Client: A glutamate sits among methionines on a helical face of my target, the CheA histidine kinase from Halobacteria. What suits a nanobody there?

The target is: MGLKVDVRKLDLFNQMAKEGSGTVAENLGQLTGLDATVRTSQINFLDIEDVKTHIGDDKGVGIYVELNEPPYGYVLFLLEPADSKQMASAMMGGMGEPSEGEGFSDMERSAMQEIGNIMTSAFIDGWANVLETTIDMGTPNFVFGPADGIIDEMGGWPDSDLVFVVDSRITVDDGDLGMTVYTFPELEDLVALIQDIDLDTDVAKDTEASDILD

The starting nanobody is: EVQLVESGGGVVQPGGSLRLSCAASGFIDGVISMYWYRQAAGIERELIASIWYDGAIIYADSVKGRFTISRDNSENTMYLQMNSLRAEDTGLYYCVKIGRSRSGGGRIRARLHWGQGTLVTVSS

This is the structural model for those sequences.
Amino acid sequence: MGLKVDVRKLDLFNQMAKEGSGTVAENLGQLTGLDATVRTSQINFLDIEDVKTHIGDDKGVGIYVELNEPPYGYVLFLLEPADSKQMASAMMGGMGEPSEGEGFSDMERSAMQEIGNIMTSAFIDGWANVLETTIDMGTPNFVFGPADGIIDEMGGWPDSDLVFVVDSRITVDDGDLGMTVYTFPELEDLVALIQDIDLDTDVAKDTEASDILD
Amino acid sequence: EVQLVESGGGVVQPGGSLRLSCAASGFIDGVISMYWYRQAAGIERELIASIWYDGAIIYADSVKGRFTISRDNSENTMYLQMNSLRAEDTGLYYCVKIGRSRSGGGRIRARLHWGQGTLVTVSS
Repeated sequence: MGLKVDVRKLDLFNQMAKEGSGTVAENLGQLTGLDATVRTSQINFLDIEDVKTHIGDDKGVGIYVELNEPPYGYVLFLLEPADSKQMASAMMGGMGEPSEGEGFSDMERSAMQEIGNIMTSAFIDGWANVLETTIDMGTPNFVFGPADGIIDEMGGWPDSDLVFVVDSRITVDDGDLGMTVYTFPELEDLVALIQDIDLDTDVAKDTEASDILD
Repeated sequence: EVQLVESGGGVVQPGGSLRLSCAASGFIDGVISMYWYRQAAGIERELIASIWYDGAIIYADSVKGRFTISRDNSENTMYLQMNSLRAEDTGLYYCVKIGRSRSGGGRIRARLHWGQGTLVTVSS
């Protein structure tokens, strides 16, 4: 892999995830009554098959969105089905019990798509703030099935062998429920945005200020 | 500046009808998901109807069959048609939206916004 990333800019990736995840937690709390906290992010460079191995093939719920502007790529929220049903129930005001079995009712699916709208909007805006830009995104998609199959459903993976992955863990209600956020920006476009931030700073900032920028 | 402006409230007799509107402006994104809350005197706000981004609609049992929510994304406006009104429907009706807005310093955040409310009074 010939990609070079300024090590002092690695904190920007964590800031992107933290800013977005914090707003997600705030909005979910206001709409569902669920209390959410954010854990640290991991940065990985994996080929798509290693991503699928990492995620595994247990059944999951994926809520993903495609970015229509740089850095492009995808954001995926991955949940265990039982956790997804609990969140959908909370979104509906706790009315009735989660549906039985492994499938999702039409209303549960719609609730998760609404939650997806809330989560992806807040998450991407955090990115846009750190990158000092705006980022347009598509409509969130709901998928239920084997987790690695969700990766195949998203499609559009680059011809290169490596995919840039940033994942964050969000836990809800004292860790009883959880989700993982995976982000797959197109790396060349992301690097270009980060370099534009560098070009906007003086020399002293490149050596010291870029390490301390939030 | 972001605004949610409710209108259409008023005084009506039991069995009557009113149509509420909520116009959204100043948001970076269009009208997607919006919610109607109601607050009667001495009671906490209650969710009575919502329309989600995919078009799914939720009604509280107390209004189901009598109220109809709709939206016009091109006009950034949500509506609540209220038929067969009852005395217990009296209250202040709020429009709520999660939407993107630009705050000071240029930051963008998708946040929950509340309107000022429009008063509905059902009395004989």

Consultant: That is target E114, which hydrogen-bonds to binder S33 and Y35 and lies against binder W52. All structures and binding effects here are predicted, not measured. Numbering is sequential along each chain, not by an antibody scheme. Each trial mutates the parent, meaning the best binder so far.

Client: Is Y35→F with Y53→F and I57→V an upgrade?

Consultant: No, a predicted sidegrade, so the parent stays. Without its hydroxyl, CDR1 position 35 loses the hydrogen bond to target E114 and rests against M91. In CDR2, F53 still meets target Q113, while V57 only grazes M107.

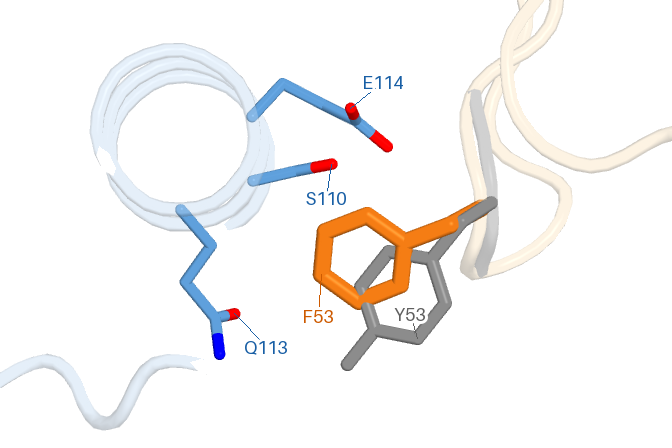
Y53→F, with the old side chain gray, the new one orange, and target S110, Q113 and E114 blue. The close-ups each come from a single predicted structure, whose polar contacts are dashed; a bond that most other predictions lack is treated as absent in the text.

Client: True or false: W52→K with Y53→M would boost affinity.

Consultant: False; predicted affinity drops sharply, and no reliable pose emerges. The parent's W52 covers target M91, S110, A111 and E114, a surface that a thin, charged lysine probably fills poorly, though either mutation could be responsible.

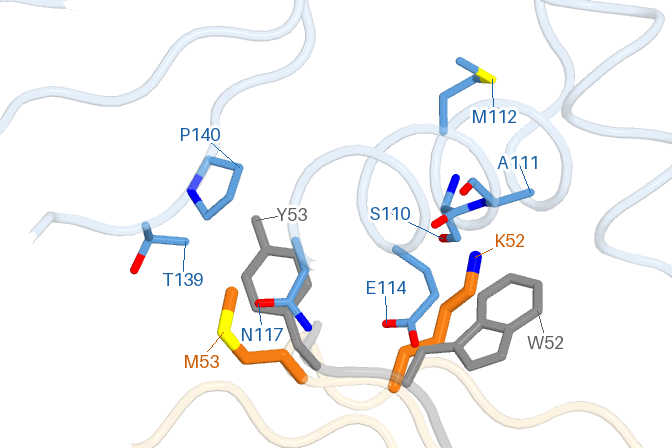
W52→K and Y53→M overlaid on the parent's pose, near target S110, A111 and E114.

Client: Is the effect of R107→G with R109→H positive, negative or null?

Consultant: Positive in the predictions, making this the parent. These CDR3 mutations give up a salt bridge to target E19 and contacts around N129. Neither new residue makes a steady contact, so the interface leaves the gain unexplained.

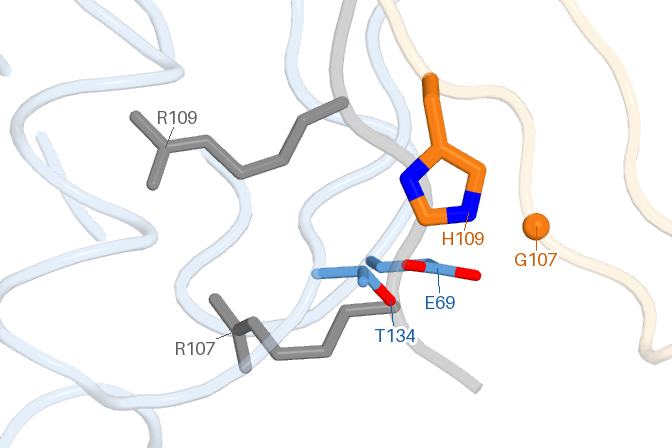
R107→G and R109→H, with target E69 and T134.

Client: Which direction does binding move with I58→E and L112→Y?

Consultant: Steeply downward, as modelled, with no dependable pose. In the parent, I58 meets target M92, and L112 meets target N27 and L31. Added charge or bulk may disrupt these largely nonpolar contacts.

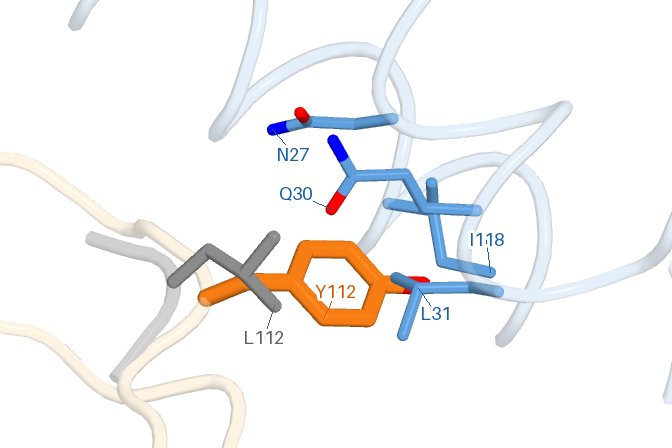
L112→Y overlaid on the parent's pose, near target N27, Q30 and L31.

Client: Determine whether binding rises after H109→L and A110→H.

Consultant: Yes, predicted binding rises, and both carry forward. L109 reaches target T134. H110 keeps alanine's contact with target S121 and adds hydrogen bonds to D136 and the M137 backbone, which a methyl group cannot offer. Either mutation may contribute.

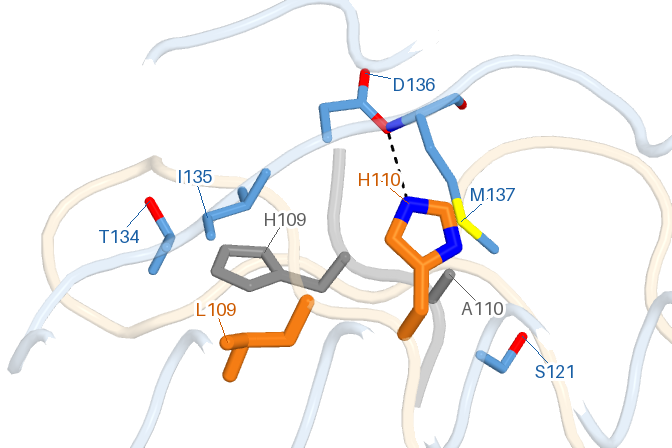
H109→L and A110→H, with target S121, T134, D136 and M137.

Client: Is I58→F with I98→N and G107→Y an upgrade?

Consultant: No, more of a sidegrade by prediction. Y107 spreads over target A128, N129 and E132 through T134, and F58 keeps target M92, but N98 loses target L31. Gains and losses may cancel.

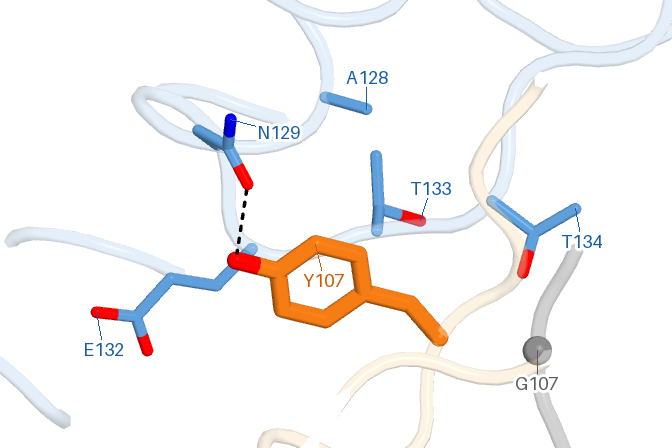
G107→Y, with target A128, N129 and T134.

Client: True or false: Y53→L with L109→R would boost affinity.

Consultant: False; computed affinity stays level, and the parent stands. L53 keeps the backbone hydrogen bond to target E114 but loses T139. R109 bonds to target D125 and N129, while binder R111 loses its own bond to N129.

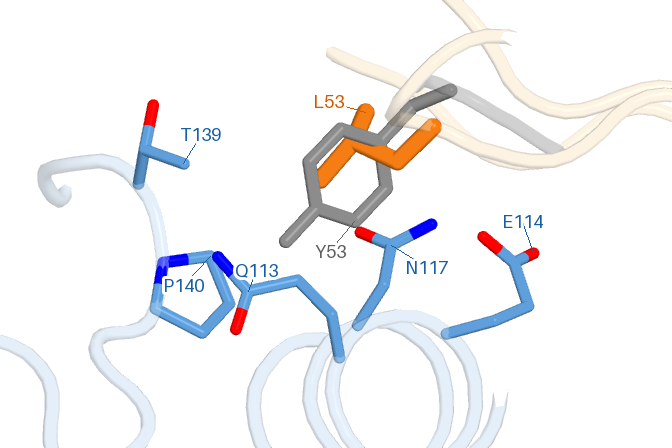
Y53→L, with target E114, N117 and T139.

Client: What is the effect of Y35→W with W52→Q on affinity?

Consultant: Strongly negative, as predicted. W35 still touches target M91 and E114 but loses the hydrogen bond. Q52 merely brushes a patch that tryptophan covers broadly, suggesting a costly loss of packing.

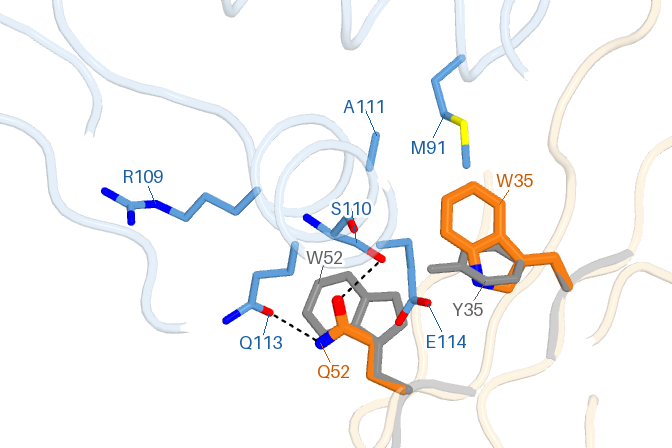
Y35→W and W52→Q, with target M91, S110 and E114.

Client: Which way does binding move with I98→R and L112→I?

Consultant: Downward in the model. In CDR3, R98 gains a hydrogen bond to target S121 but leaves L31, while I112 keeps leucine's partners. A charge beside nonpolar target I118 may be unwelcome.

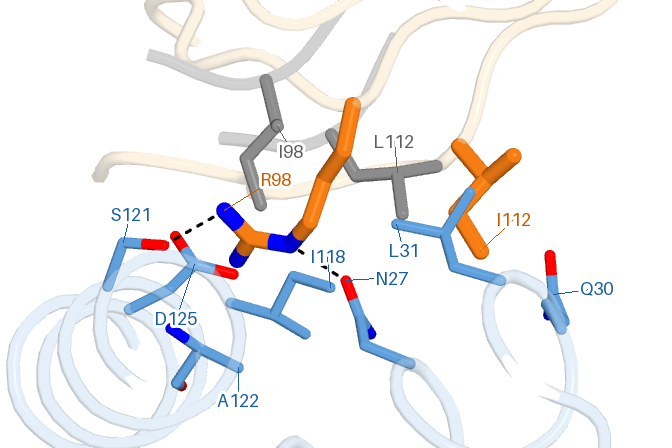
I98→R and L112→I, with target L31, I118 and S121.

Client: Does binding rise after Y35→R, W52→I and D54→Q?

Consultant: No, predicted binding falls a long way, and the pose shifts. R35 forms a salt bridge with target E114, but I52 retains little of tryptophan's packing, and Q54 loses the hydrogen bond to target S110. Pairing charges apparently cannot compensate.

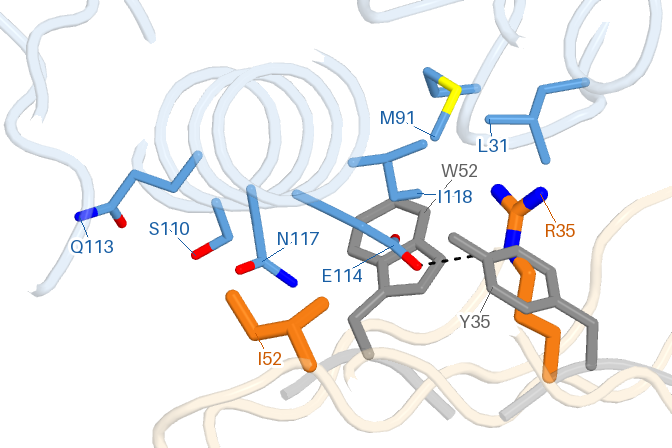
Y35→R and W52→I, with target M91, S110 and E114.

Client: Is I28→T with Y53→L and L109→R an upgrade?

Consultant: Yes, a predicted upgrade, and the new parent. R109 again pairs with target D125, and binder I108 gains a backbone-to-backbone hydrogen bond with target I135. The other two mutations only tie without I28→T, which points to that CDR1 change. Yet neither residue at 28 steadily touches the target, so any benefit is presumably indirect.

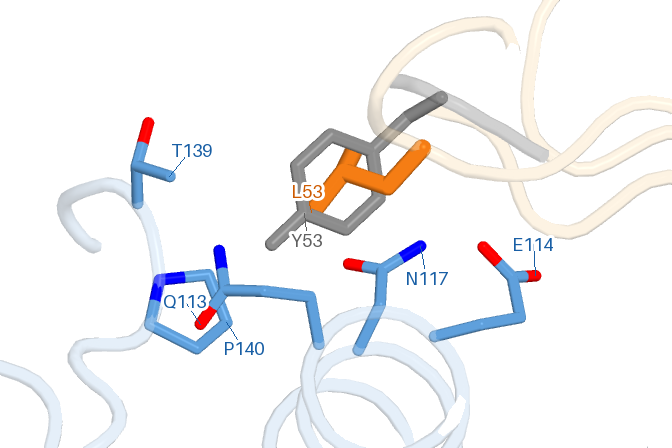
Y53→L, with target Q113, E114 and N117.

Client: True or false: S33→T, G107→S and H110→A would boost affinity.

Consultant: False; expected affinity goes far down. T33 lacks serine's hydrogen bonds to target E114 and N117, and A110 gives up target D136 and M137. The backbone pairing with target I135 also disappears.

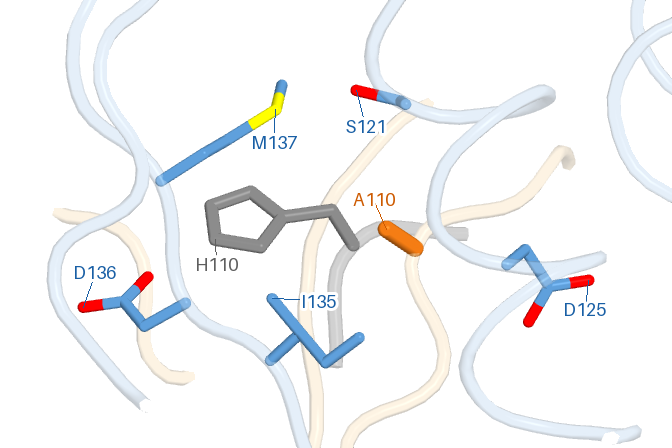
H110→A, with target S121, D136 and M137.

Client: Is the effect of S103→Q, G107→F and H110→Q positive, negative or null?

Consultant: Negative, by prediction. Q110 hydrogen-bonds to target S121 but loses D136 and M137, so polarity alone may not replace histidine. F107 picks up target D136, Q103 has no steady partner, and the backbone pairing is again lost.

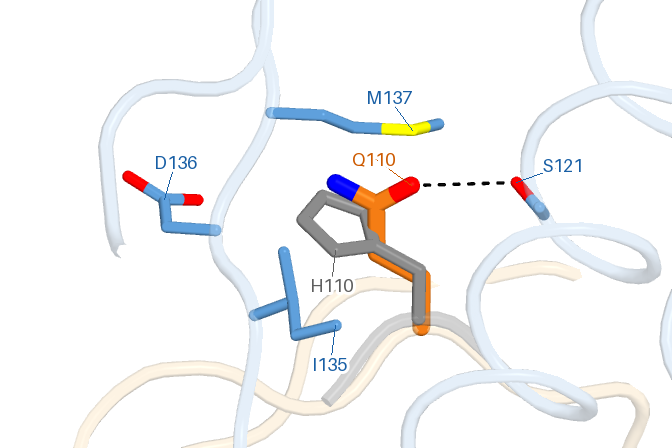
H110→Q, with target S121, D136 and M137.

Client: Which direction does binding move with S33→T and A56→E?

Consultant: Nowhere; predicted binding stays flat. T33 loses serine's hydrogen bonds, while E56 in CDR2 settles against target M107. Unless E56 compensates, threonine is tolerated, which casts suspicion on H110→A in the earlier trial containing T33.

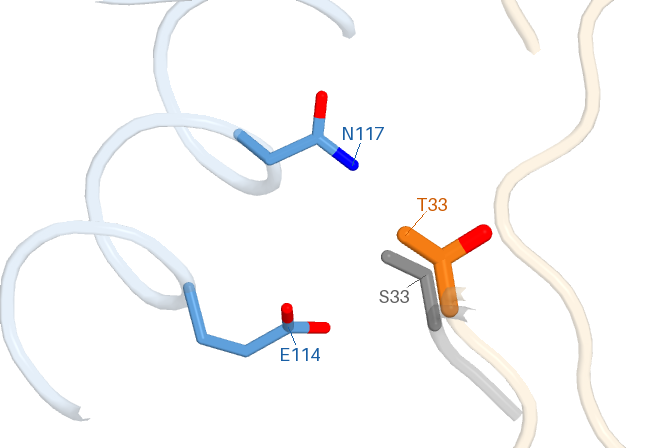
S33→T, with target E114 and N117.

Client: Determine whether binding rises after L53→Y and I98→F.

Consultant: No, it is predicted to fall sharply. F98 trades target L31 for S121, and binder Y37 loses its packing on L31 too. Since earlier parents carry Y53, the bulky ring at 98 is the likelier cause.

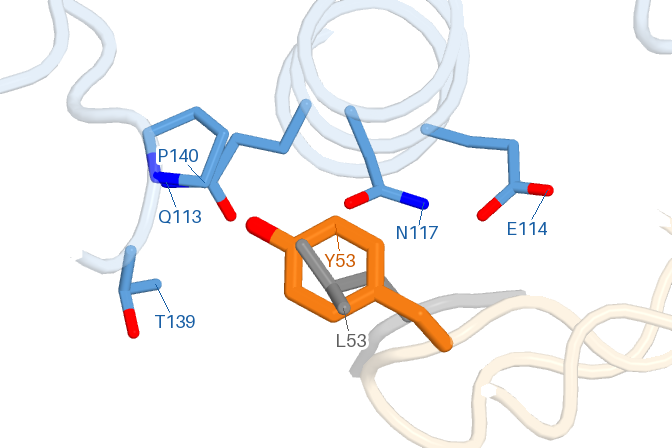
L53→Y, with target Q113, E114 and N117.

Client: Is A56→R with I98→V and R111→Q an upgrade?

Consultant: No, a computed sidegrade. R56 adds a hydrogen bond to target S110, V98 keeps target I118 but not L31, and Q111 swaps a salt bridge with target D125 for a hydrogen bond. These changes may offset each other.

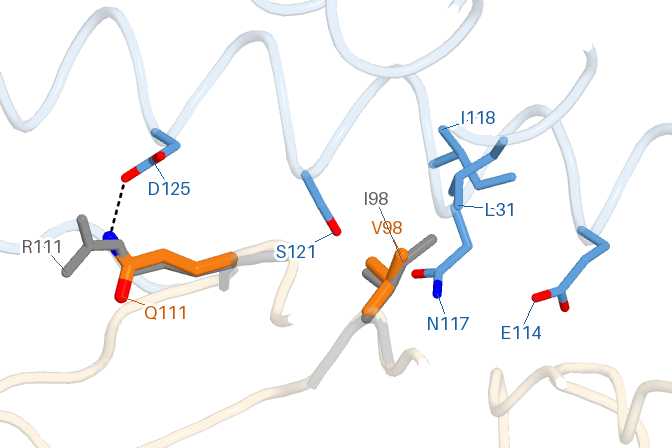
I98→V and R111→Q, with target L31, I118 and D125.

Client: True or false: S33→L with W52→F would boost affinity.

Consultant: False; modelled affinity goes down. The L33 side chain cannot hydrogen-bond to target E114 or N117. The smaller F52 ring keeps most of tryptophan's partners but no longer reaches target M107.

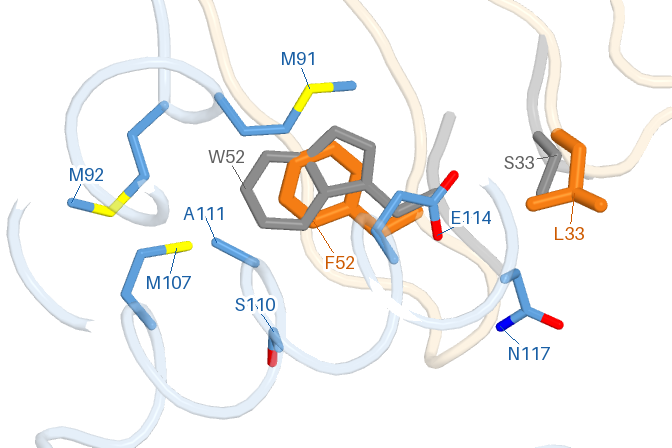
S33→L and W52→F, with target M107, E114 and N117.

Client: What is the effect of S33→I with G107→T?

Consultant: Strongly negative in the predictions, with no trustworthy pose. The parent's G107 hardly meets the target, whereas S33 bonds to target E114 and N117. A branched, greasy residue probably fits that polar spot badly, though the trial does not isolate it.

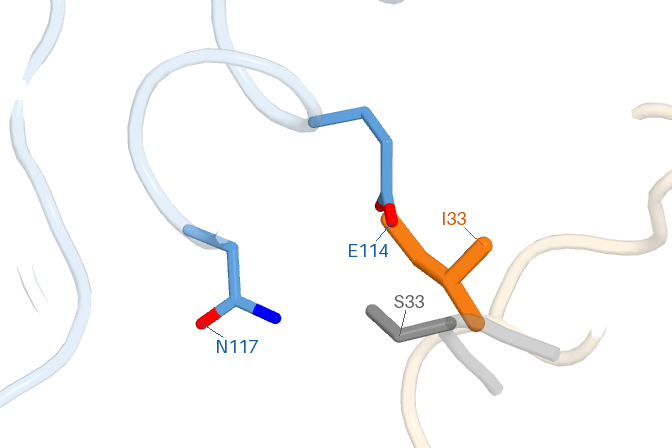
S33→I overlaid on the parent's pose, near target E114 and N117.

Client: Which design comes out best overall?

Consultant: The one carrying I28→T, Y53→L, R107→G and A110→H, with position 109 back at arginine. Its predicted binding is far better than the start's.

Its sequence is: EVQLVESGGGVVQPGGSLRLSCAASGFTDGVISMYWYRQAAGIERELIASIWLDGAIIYADSVKGRFTISRDNSENTMYLQMNSLRAEDTGLYYCVKIGRSRSGGGGIRHRLHWGQGTLVTVSS

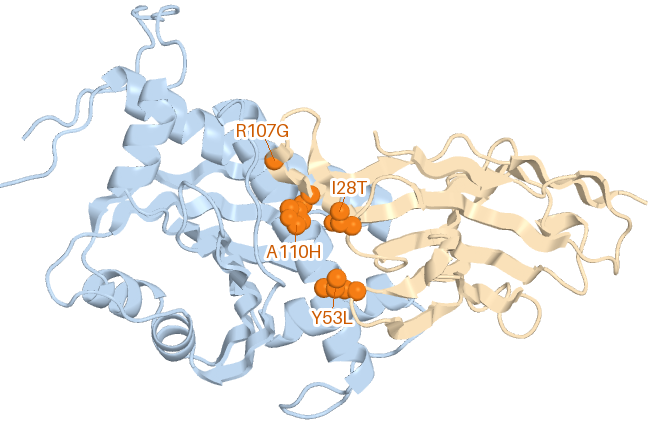
The final complex, with the target pale blue, the binder pale orange, and side chains that differ from the start as orange spheres.

Client: So what does this target want from a binder?

Consultant: The predictions favor a broad aromatic, W52, across target M91, M107 and A111, with hydrogen-bonding neighbors: a small S33 and Y35 at target E114, and D54 at target S110. They favor medium aliphatic side chains at binder 98 and 112 against the target's L31 and I118 patch. Elsewhere in CDR3, they favor H110 at target D136 and M137, the I108 backbone paired with target I135, and arginines at 109 and 111 near target D125, although those charges seem less essential.

Variants that strip the ring from 52 or 110, put a larger hydrophobic residue at 33, or place a charge or ring at 98 all fare worse, as does I58→E with L112→Y. Because mutations come in groups, these preferences remain inferences. Extra contacts at 56 or 107 bring no net gain in these trials, so the predictions favor preserving the central fit over simply touching more of the target.